# Nanobody design against a Lactuca cupin protein

The target is the (S)-ureidoglycine aminohydrolase cupin domain-containing protein from Lactuca.

Target sequence: MASLIISPPLISSSKRTKPEFKTSHSSTHGGGMIISMQRPLEEIYSIRVEKNVSKERLSELGVSKWSTWKTGKCNVPWDWHVDQLVYIEEGEVRVVPEGSERHMSFVAGDLVRYPKWFEADLWFNGYYQERYSFRAYGDD

Starting nanobody, numbered sequentially along the chain: QVQLQESGGGLVQAGGSLRLSCAASGNTFDDYPMGWYRQAPGKEREFVAAIAWSGRTTYADSVKGRFTISRDNAKNTVYLQMNSLKPEDTAVYYCASIPFDYWGQGTQVTVSS

Backbone model:
């Protein structure tokens, strides 16, 4: 039932080269209809999101000491070479993973972790400001 | 401590081509997308093109098919090949490092009819 090729999927303790995730094993292509068991993109790409993050959580992470980044409307391709923790202070980002026709949306108040090797196009529809910190894998 | 220097602007006839260059100095460029923006007189600065470290690119709709962004990571240089230029492309063109909001001084491109 869940016997995928990935027999030891929890063993990613070593540094990995950029693996290609193909999480949807839907080989059921009947007559041009796709019967979807679509997982949220966050699960597929290992994007961790915390909504309504408490002030205690932000203080624990030291967000006030993180770098600040801001932009206006643009569309930017991004390749993560290291995990990045992002707290969004203002605006919205739409994140389109490489090769995907779907997107994730993150807004002010969200704490997002982008994993190493993730590739995406980022879309900003207006003013956007975040705090960010590059993190070793698994640091939190 | 990132410095960006644009070059290659000038006057060109409509339908012509120019190649802009952006030389970067400093020690944080390898991981960040680079981009080109432009600003015509009396208008807001607008996005033109961006390129990731890996070479993946995005373009504003108004320049797709005419402009090509590229980068040479060994030289810390980003290029914008502009073909089929139109008078509407007249602007000061700026190179930028996207995550850190570093900008160059700009290079003027003027397209005459």

Nothing was tested at the bench, so all structures and effects on binding are computed predictions.

Step 1. The first substitutions were Y32S in the nanobody's CDR1 and F100M in CDR3. Tyr32 had rested against target Trp78 and Phe134, while Phe100 only grazed target Trp69. The pair was predicted to be harmless but no improvement, and the starting design stayed. Ser32 made no lasting contact, and Met100 brushed target Trp69 and Tyr132, suggesting that Tyr32's aromatic packing was dispensable here.

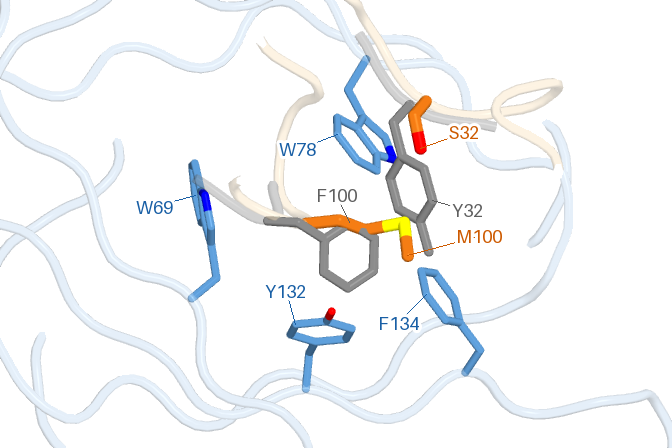
Y32S and F100M near target Trp69, Trp78, Tyr132 and Phe134, with old side chains gray, new ones orange and target residues blue. In every panel, a dashed line is a polar contact in that particular model; the discussion ignores those that don't recur across predictions.

Step 2. A52W and T57Y enlarged two CDR2 residues. Ala52 had packed against target Pro77, which Thr57 scarcely reached. The result was a predicted loss. No reliable binding pose emerged, perhaps because tryptophan could not fit where a methyl group had met the proline, though Tyr57 may have contributed.

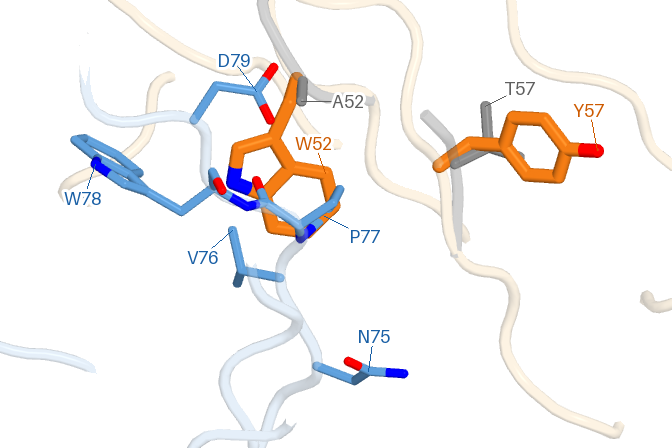
A52W and T57Y beside target Asn75 through Asp79.

Step 3. I51L exchanged a CDR2 isoleucine, in marginal contact with target Pro77, for its isomer. This variant was inferior by the score and could not be placed confidently on the target. So faint a contact does not explain the result.

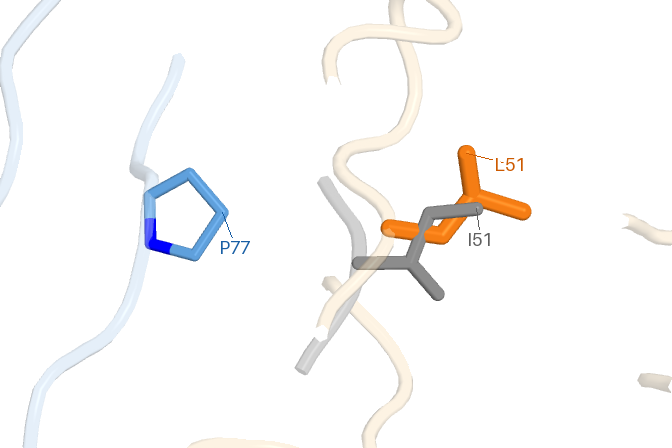
I51L near target Pro77.

Step 4. A50K and S54D brought two charges into CDR2. Ala50 had lightly touched target Asn75 and Pro77, and Ser54 had made two hydrogen bonds to target Asp79, one through backbone. The combination was expected to hurt. The pose became uncertain: Asp54 might repel Asp79, Lys50 might be too long for its space, or both.

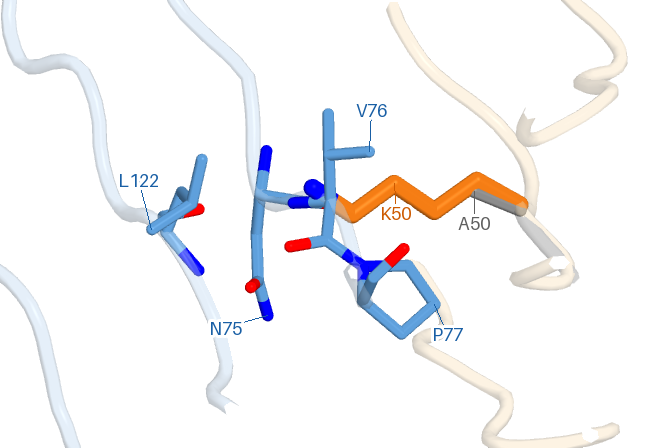
A50K near target Asn75, Val76, Pro77 and Leu122.

Step 5. P33Y replaced the CDR1 proline that lay against target Val76 and Trp78. It was predicted to be harmful. No convincing complex was found, possibly because a long, rigid aromatic side chain overfilled the space beside those residues.

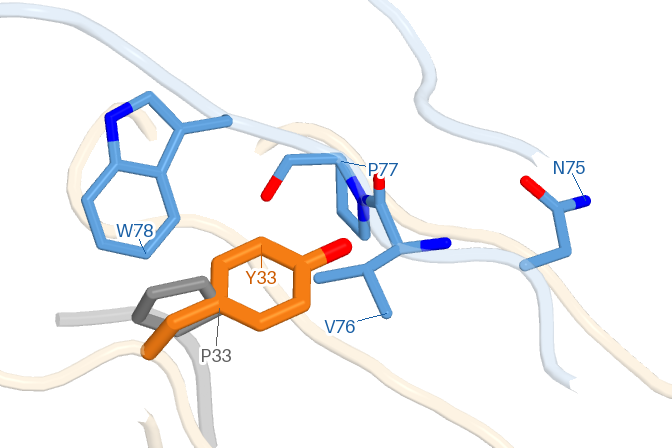
P33Y beside target Asn75 through Trp78.

Step 6. D31Y in CDR1 and D101N in CDR3 removed two negative charges. Asp31 had just reached target His81, and Asp101 had no consistent partner. Together they gave a predicted gain and became the best design so far. In a shifted pose, Tyr31 packed on His81, Asn101 skimmed target Thr68, Trp69 and Lys70, and the binder's Phe100 met target Phe134. The added ring contacts may have helped, as may the loss of charge near an acidic patch, but neither substitution was tested alone.

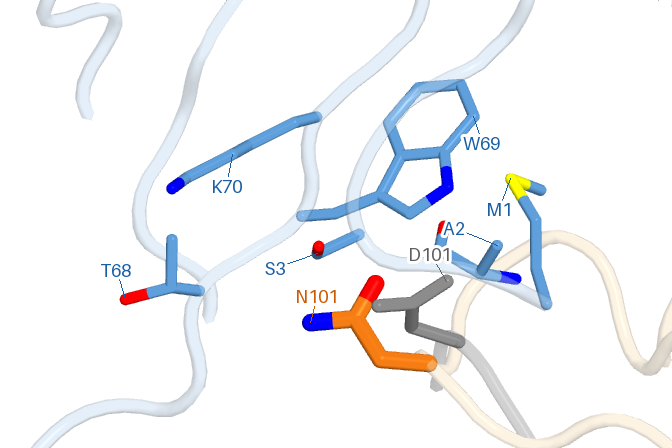
D101N with target Thr68, Trp69, Lys70 and the N-terminal Met1 through Ser3.

Step 7. S54Y and R56W made CDR2 more aromatic. Ser54 had hydrogen-bonded to target Asp79. Arg56 had formed salt bridges with target Asp79, Glu98 and Asp121, packed on Pro77, and bonded to the backbone of Trp78 and Ala120. By the score, the new design was inferior. It bound in a different pose, with Tyr54 against target Asp79, His81 and Trp117, and Trp56 against Pro77 and Glu98. Backbone hydrogen bonds to Asp79 and Ala120 survived, but the extra packing probably could not repay the lost salt bridges.

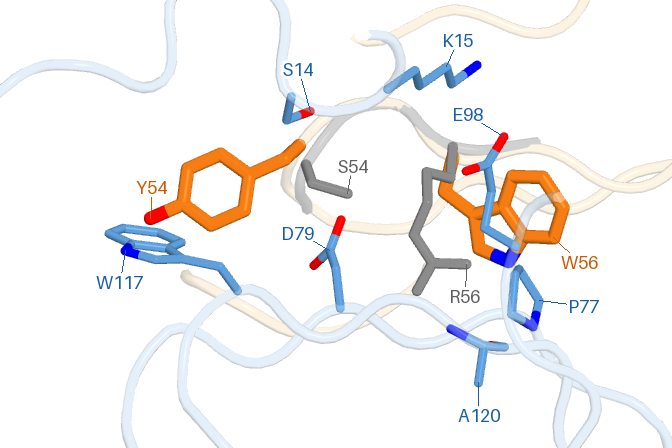
S54Y and R56W among target Pro77, Asp79, Glu98, Trp117 and Ala120.

Step 8. A52M, on its own, lengthened the side chain that sat against target Pro77. The predicted loss was large. Even flexible methionine left no dependable pose, which suggests that this spot had little room beyond a methyl group.

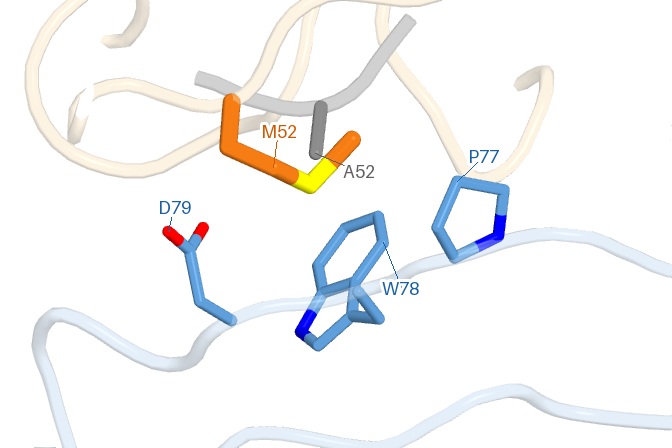
A52M beside target Pro77, Trp78 and Asp79.

Step 9. A50V added two carbons to a binder residue that barely met target Pro77. This was expected to hurt badly. The variant could not be docked with confidence. Since valine is uncharged, bulk seems the simplest explanation covering both it and the earlier lysine.

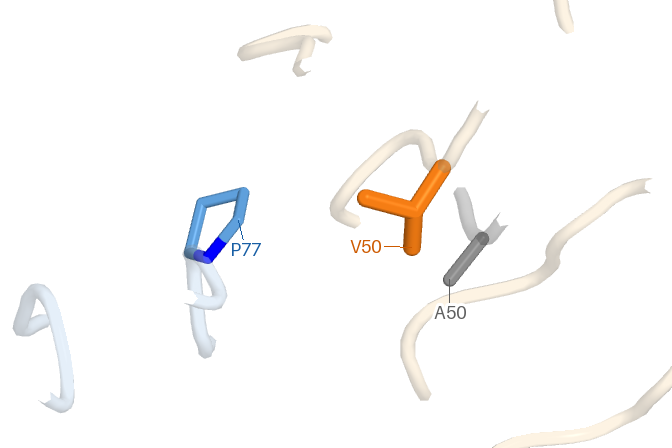
A50V near target Pro77.

Step 10. R56D reversed the charge of the binder arginine that bridged target Asp79, Glu98 and Asp121, while N101F replaced an asparagine at the fringe of target Thr68 through Lys70. The pair was predicted to be very harmful, and no trustworthy pose remained. A carboxylate facing three others was the likeliest cause, although Phe101 could share the blame.

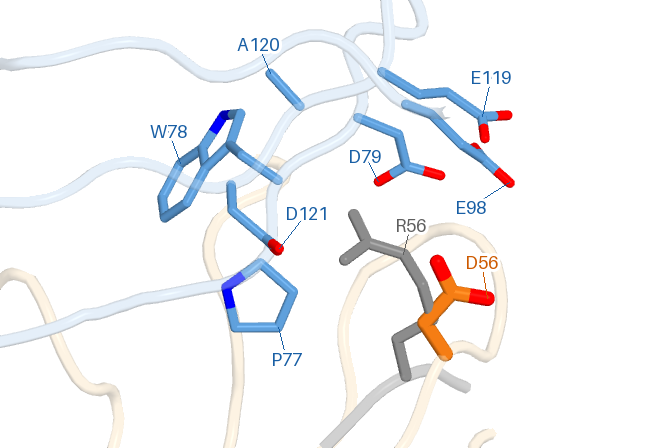
R56D with target Pro77, Trp78, Asp79, Glu98, Glu119 and Asp121.

Step 11. W53S shrank a CDR2 tryptophan that by now made only glancing contact with target Asp79 and His81. It proved superior by the score and was carried forward. Ser53 hydrogen-bonded to both residues. A small hydroxyl apparently suited this polar edge better than a large, poorly engaged ring.

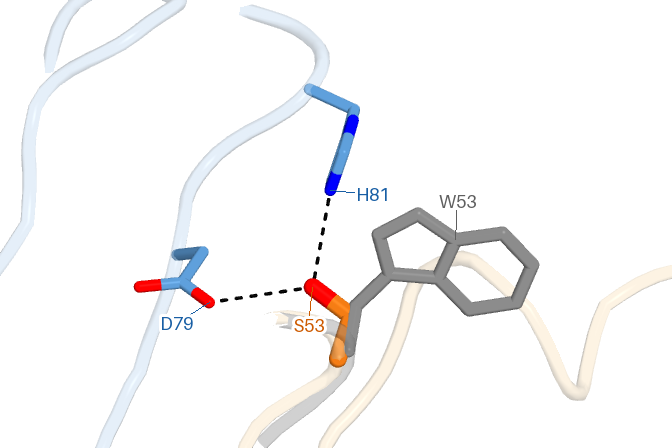
W53S beside target Asp79 and His81.

Step 12. P99A and N101F altered CDR3. Pro99 had packed on target Trp78 and made a backbone hydrogen bond to Tyr132, and Asn101 now bonded to target Trp69 and the backbone of Thr68. A predicted loss followed. Ala99 kept only the Trp78 contact, and Phe101 leaned on target Lys70. The binder's Arg56 gained packing on target Glu98, but its Ile98 left Trp69. Giving up the hydrogen bonds plausibly outweighed the new packing.

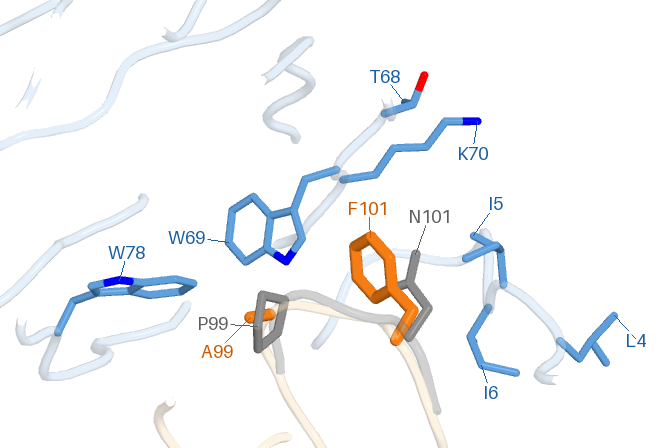
P99A and N101F near target Thr68, Trp69, Lys70 and Trp78.

Step 13. A52P and P99L changed the binder residues resting on target Pro77 and Trp78, respectively, the second of which also bonded to Tyr132. They were expected to hurt severely. No clear binding mode was found. Proline may have distorted CDR2 at an already tight spot, but the effect of Leu99 could not be separated out.

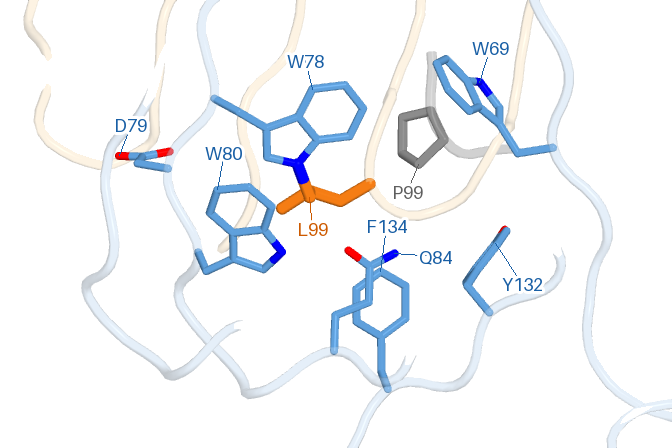
P99L among target Trp69, Trp78, Tyr132 and Phe134.

Step 14. T58N replaced a CDR2 threonine that had packed on target Asn75 and Pro77 and hydrogen-bonded to the Asn75 backbone. The substitution was predicted to be helpful, making this the best design so far. Asn58 kept the packing and bonded to both Asn75 and Asp121, so the amide's longer reach was probably useful. Elsewhere, the binder's Tyr32 picked up target Ile11 and Pro99 packed on Trp69 and Tyr132, while Ile98 lost a backbone bond to Trp69.

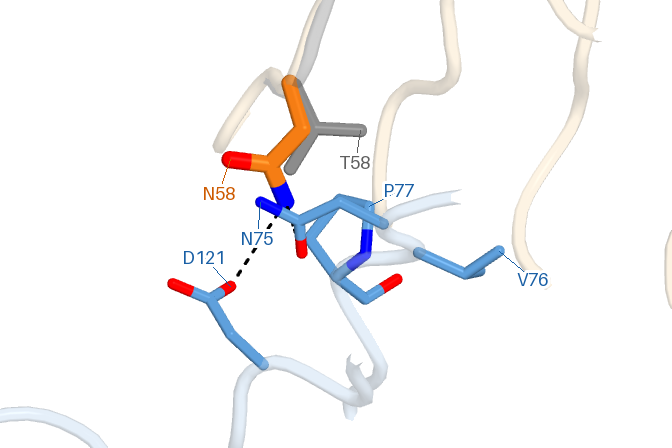
T58N with target Asn75, Val76, Pro77 and Asp121.

Step 15. Y31L and N101W came next. Tyr31 had packed on target His81 and bonded to the backbone of Ser13, while Asn101 now lay against target Ile5 and Ile6. The outcome was a large predicted loss. The pose shifted, with Leu31 still on His81 and Trp101 engaging target Thr68 and Trp69. The binder's Ser53 gained a backbone bond to Asp79, but its Tyr32 and Tyr102 lost target Ile11 and Pro8. Slipping off the target's N-terminal stretch may have been the cost.

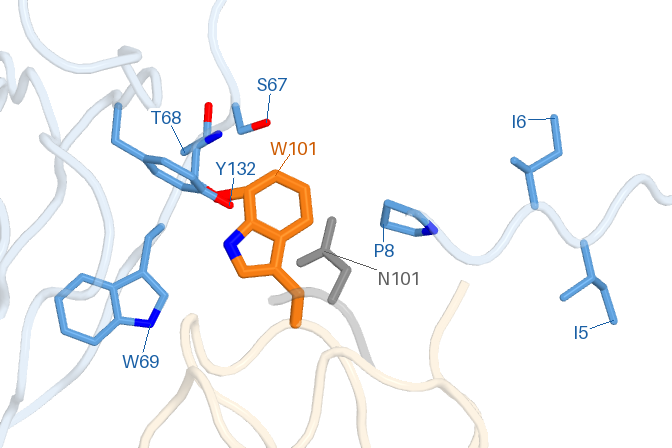
N101W near target Ile5, Ile6, Pro8, Thr68 and Trp69.

Step 16. S54D and N101F replaced the serine bonded to target Asp79 and the asparagine lying on target Ile5 and Ile6. This variant was far inferior by the score and had no well-defined pose. Repulsion between Asp54 and Asp79 would fit both this step and step 4, though Phe101 had also appeared only in unfavorable variants.

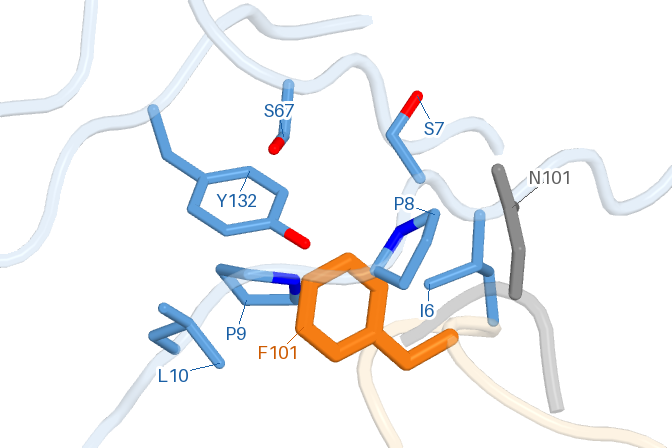
N101F near target Ile6 through Leu10, Ser67 and Tyr132.

Step 17. P33I and P99N removed a proline each from CDR1 and CDR3. Pro33 had contacted target Val76 and Trp78, and Pro99 had packed on target Trp69, Trp78, Tyr132 and Phe134. The pair was expected to help and was kept. The pose shifted, leaving both new residues on Trp78 alone. The binder's Ala50 settled on target Pro77, Arg56 gained a salt bridge with Glu119, and Ile98 traded packing on Trp69 for a backbone bond, while Tyr32 lost Ile11 and Phe134. The benefit may have come from reseating the loops, since direct packing at the substituted positions shrank.

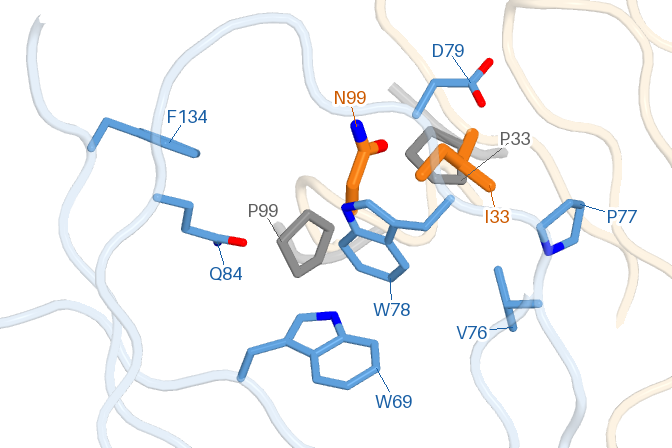
P33I and P99N around target Trp69, Val76, Trp78 and Phe134.

The best design overall came from step 17 and carried D31Y, P33I, W53S, T58N, P99N and D101N. It was far superior to the start by the score, with a confidently modelled interface.

Final nanobody: QVQLQESGGGLVQAGGSLRLSCAASGNTFDYYIMGWYRQAPGKEREFVAAIASSGRTNYADSVKGRFTISRDNAKNTVYLQMNSLKPEDTAVYYCASINFNYWGQGTQVTVSS

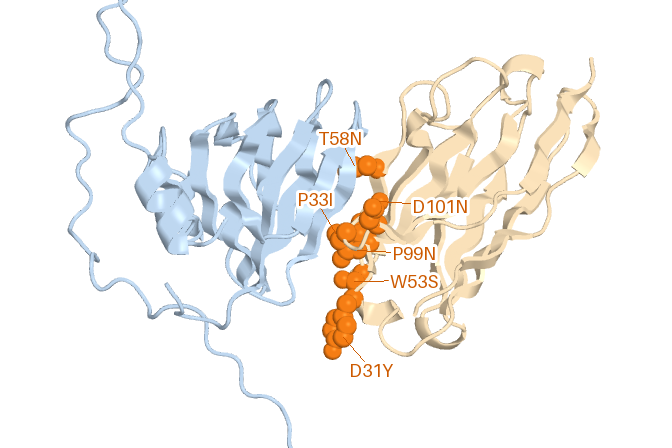
The final complex, with the target pale blue, the binder pale orange and side chains that differ from the start as orange spheres.

For this target, the predictions favor a binder whose CDR2 fits closely along the strand from Asn75 to Asp79. Binder positions 50 and 52 did best as alanines against target Pro77, with Ile51 left intact between them. Small hydroxyls suited positions 53 and 54, both bonding to target Asp79 and the first also to His81. Arg56 supplied a long, positive side chain for target Asp79, Glu119 and Asp121, and the amide of Asn58 added another bond to Asp121.

Around that polar core, the favored design packed Tyr31 on target His81, framework Phe47 on Cys74 and Asn75, Ile98 on Val76, Phe100 on Phe134, and Ile33 and Asn99 on Trp78. The predictions argue against extra bulk at 50 or 52 and tyrosine at 33. Less firmly, because these substitutions always came in pairs, they also discourage acids at 54 or 56 and aromatic rings at 54, 56 or 101.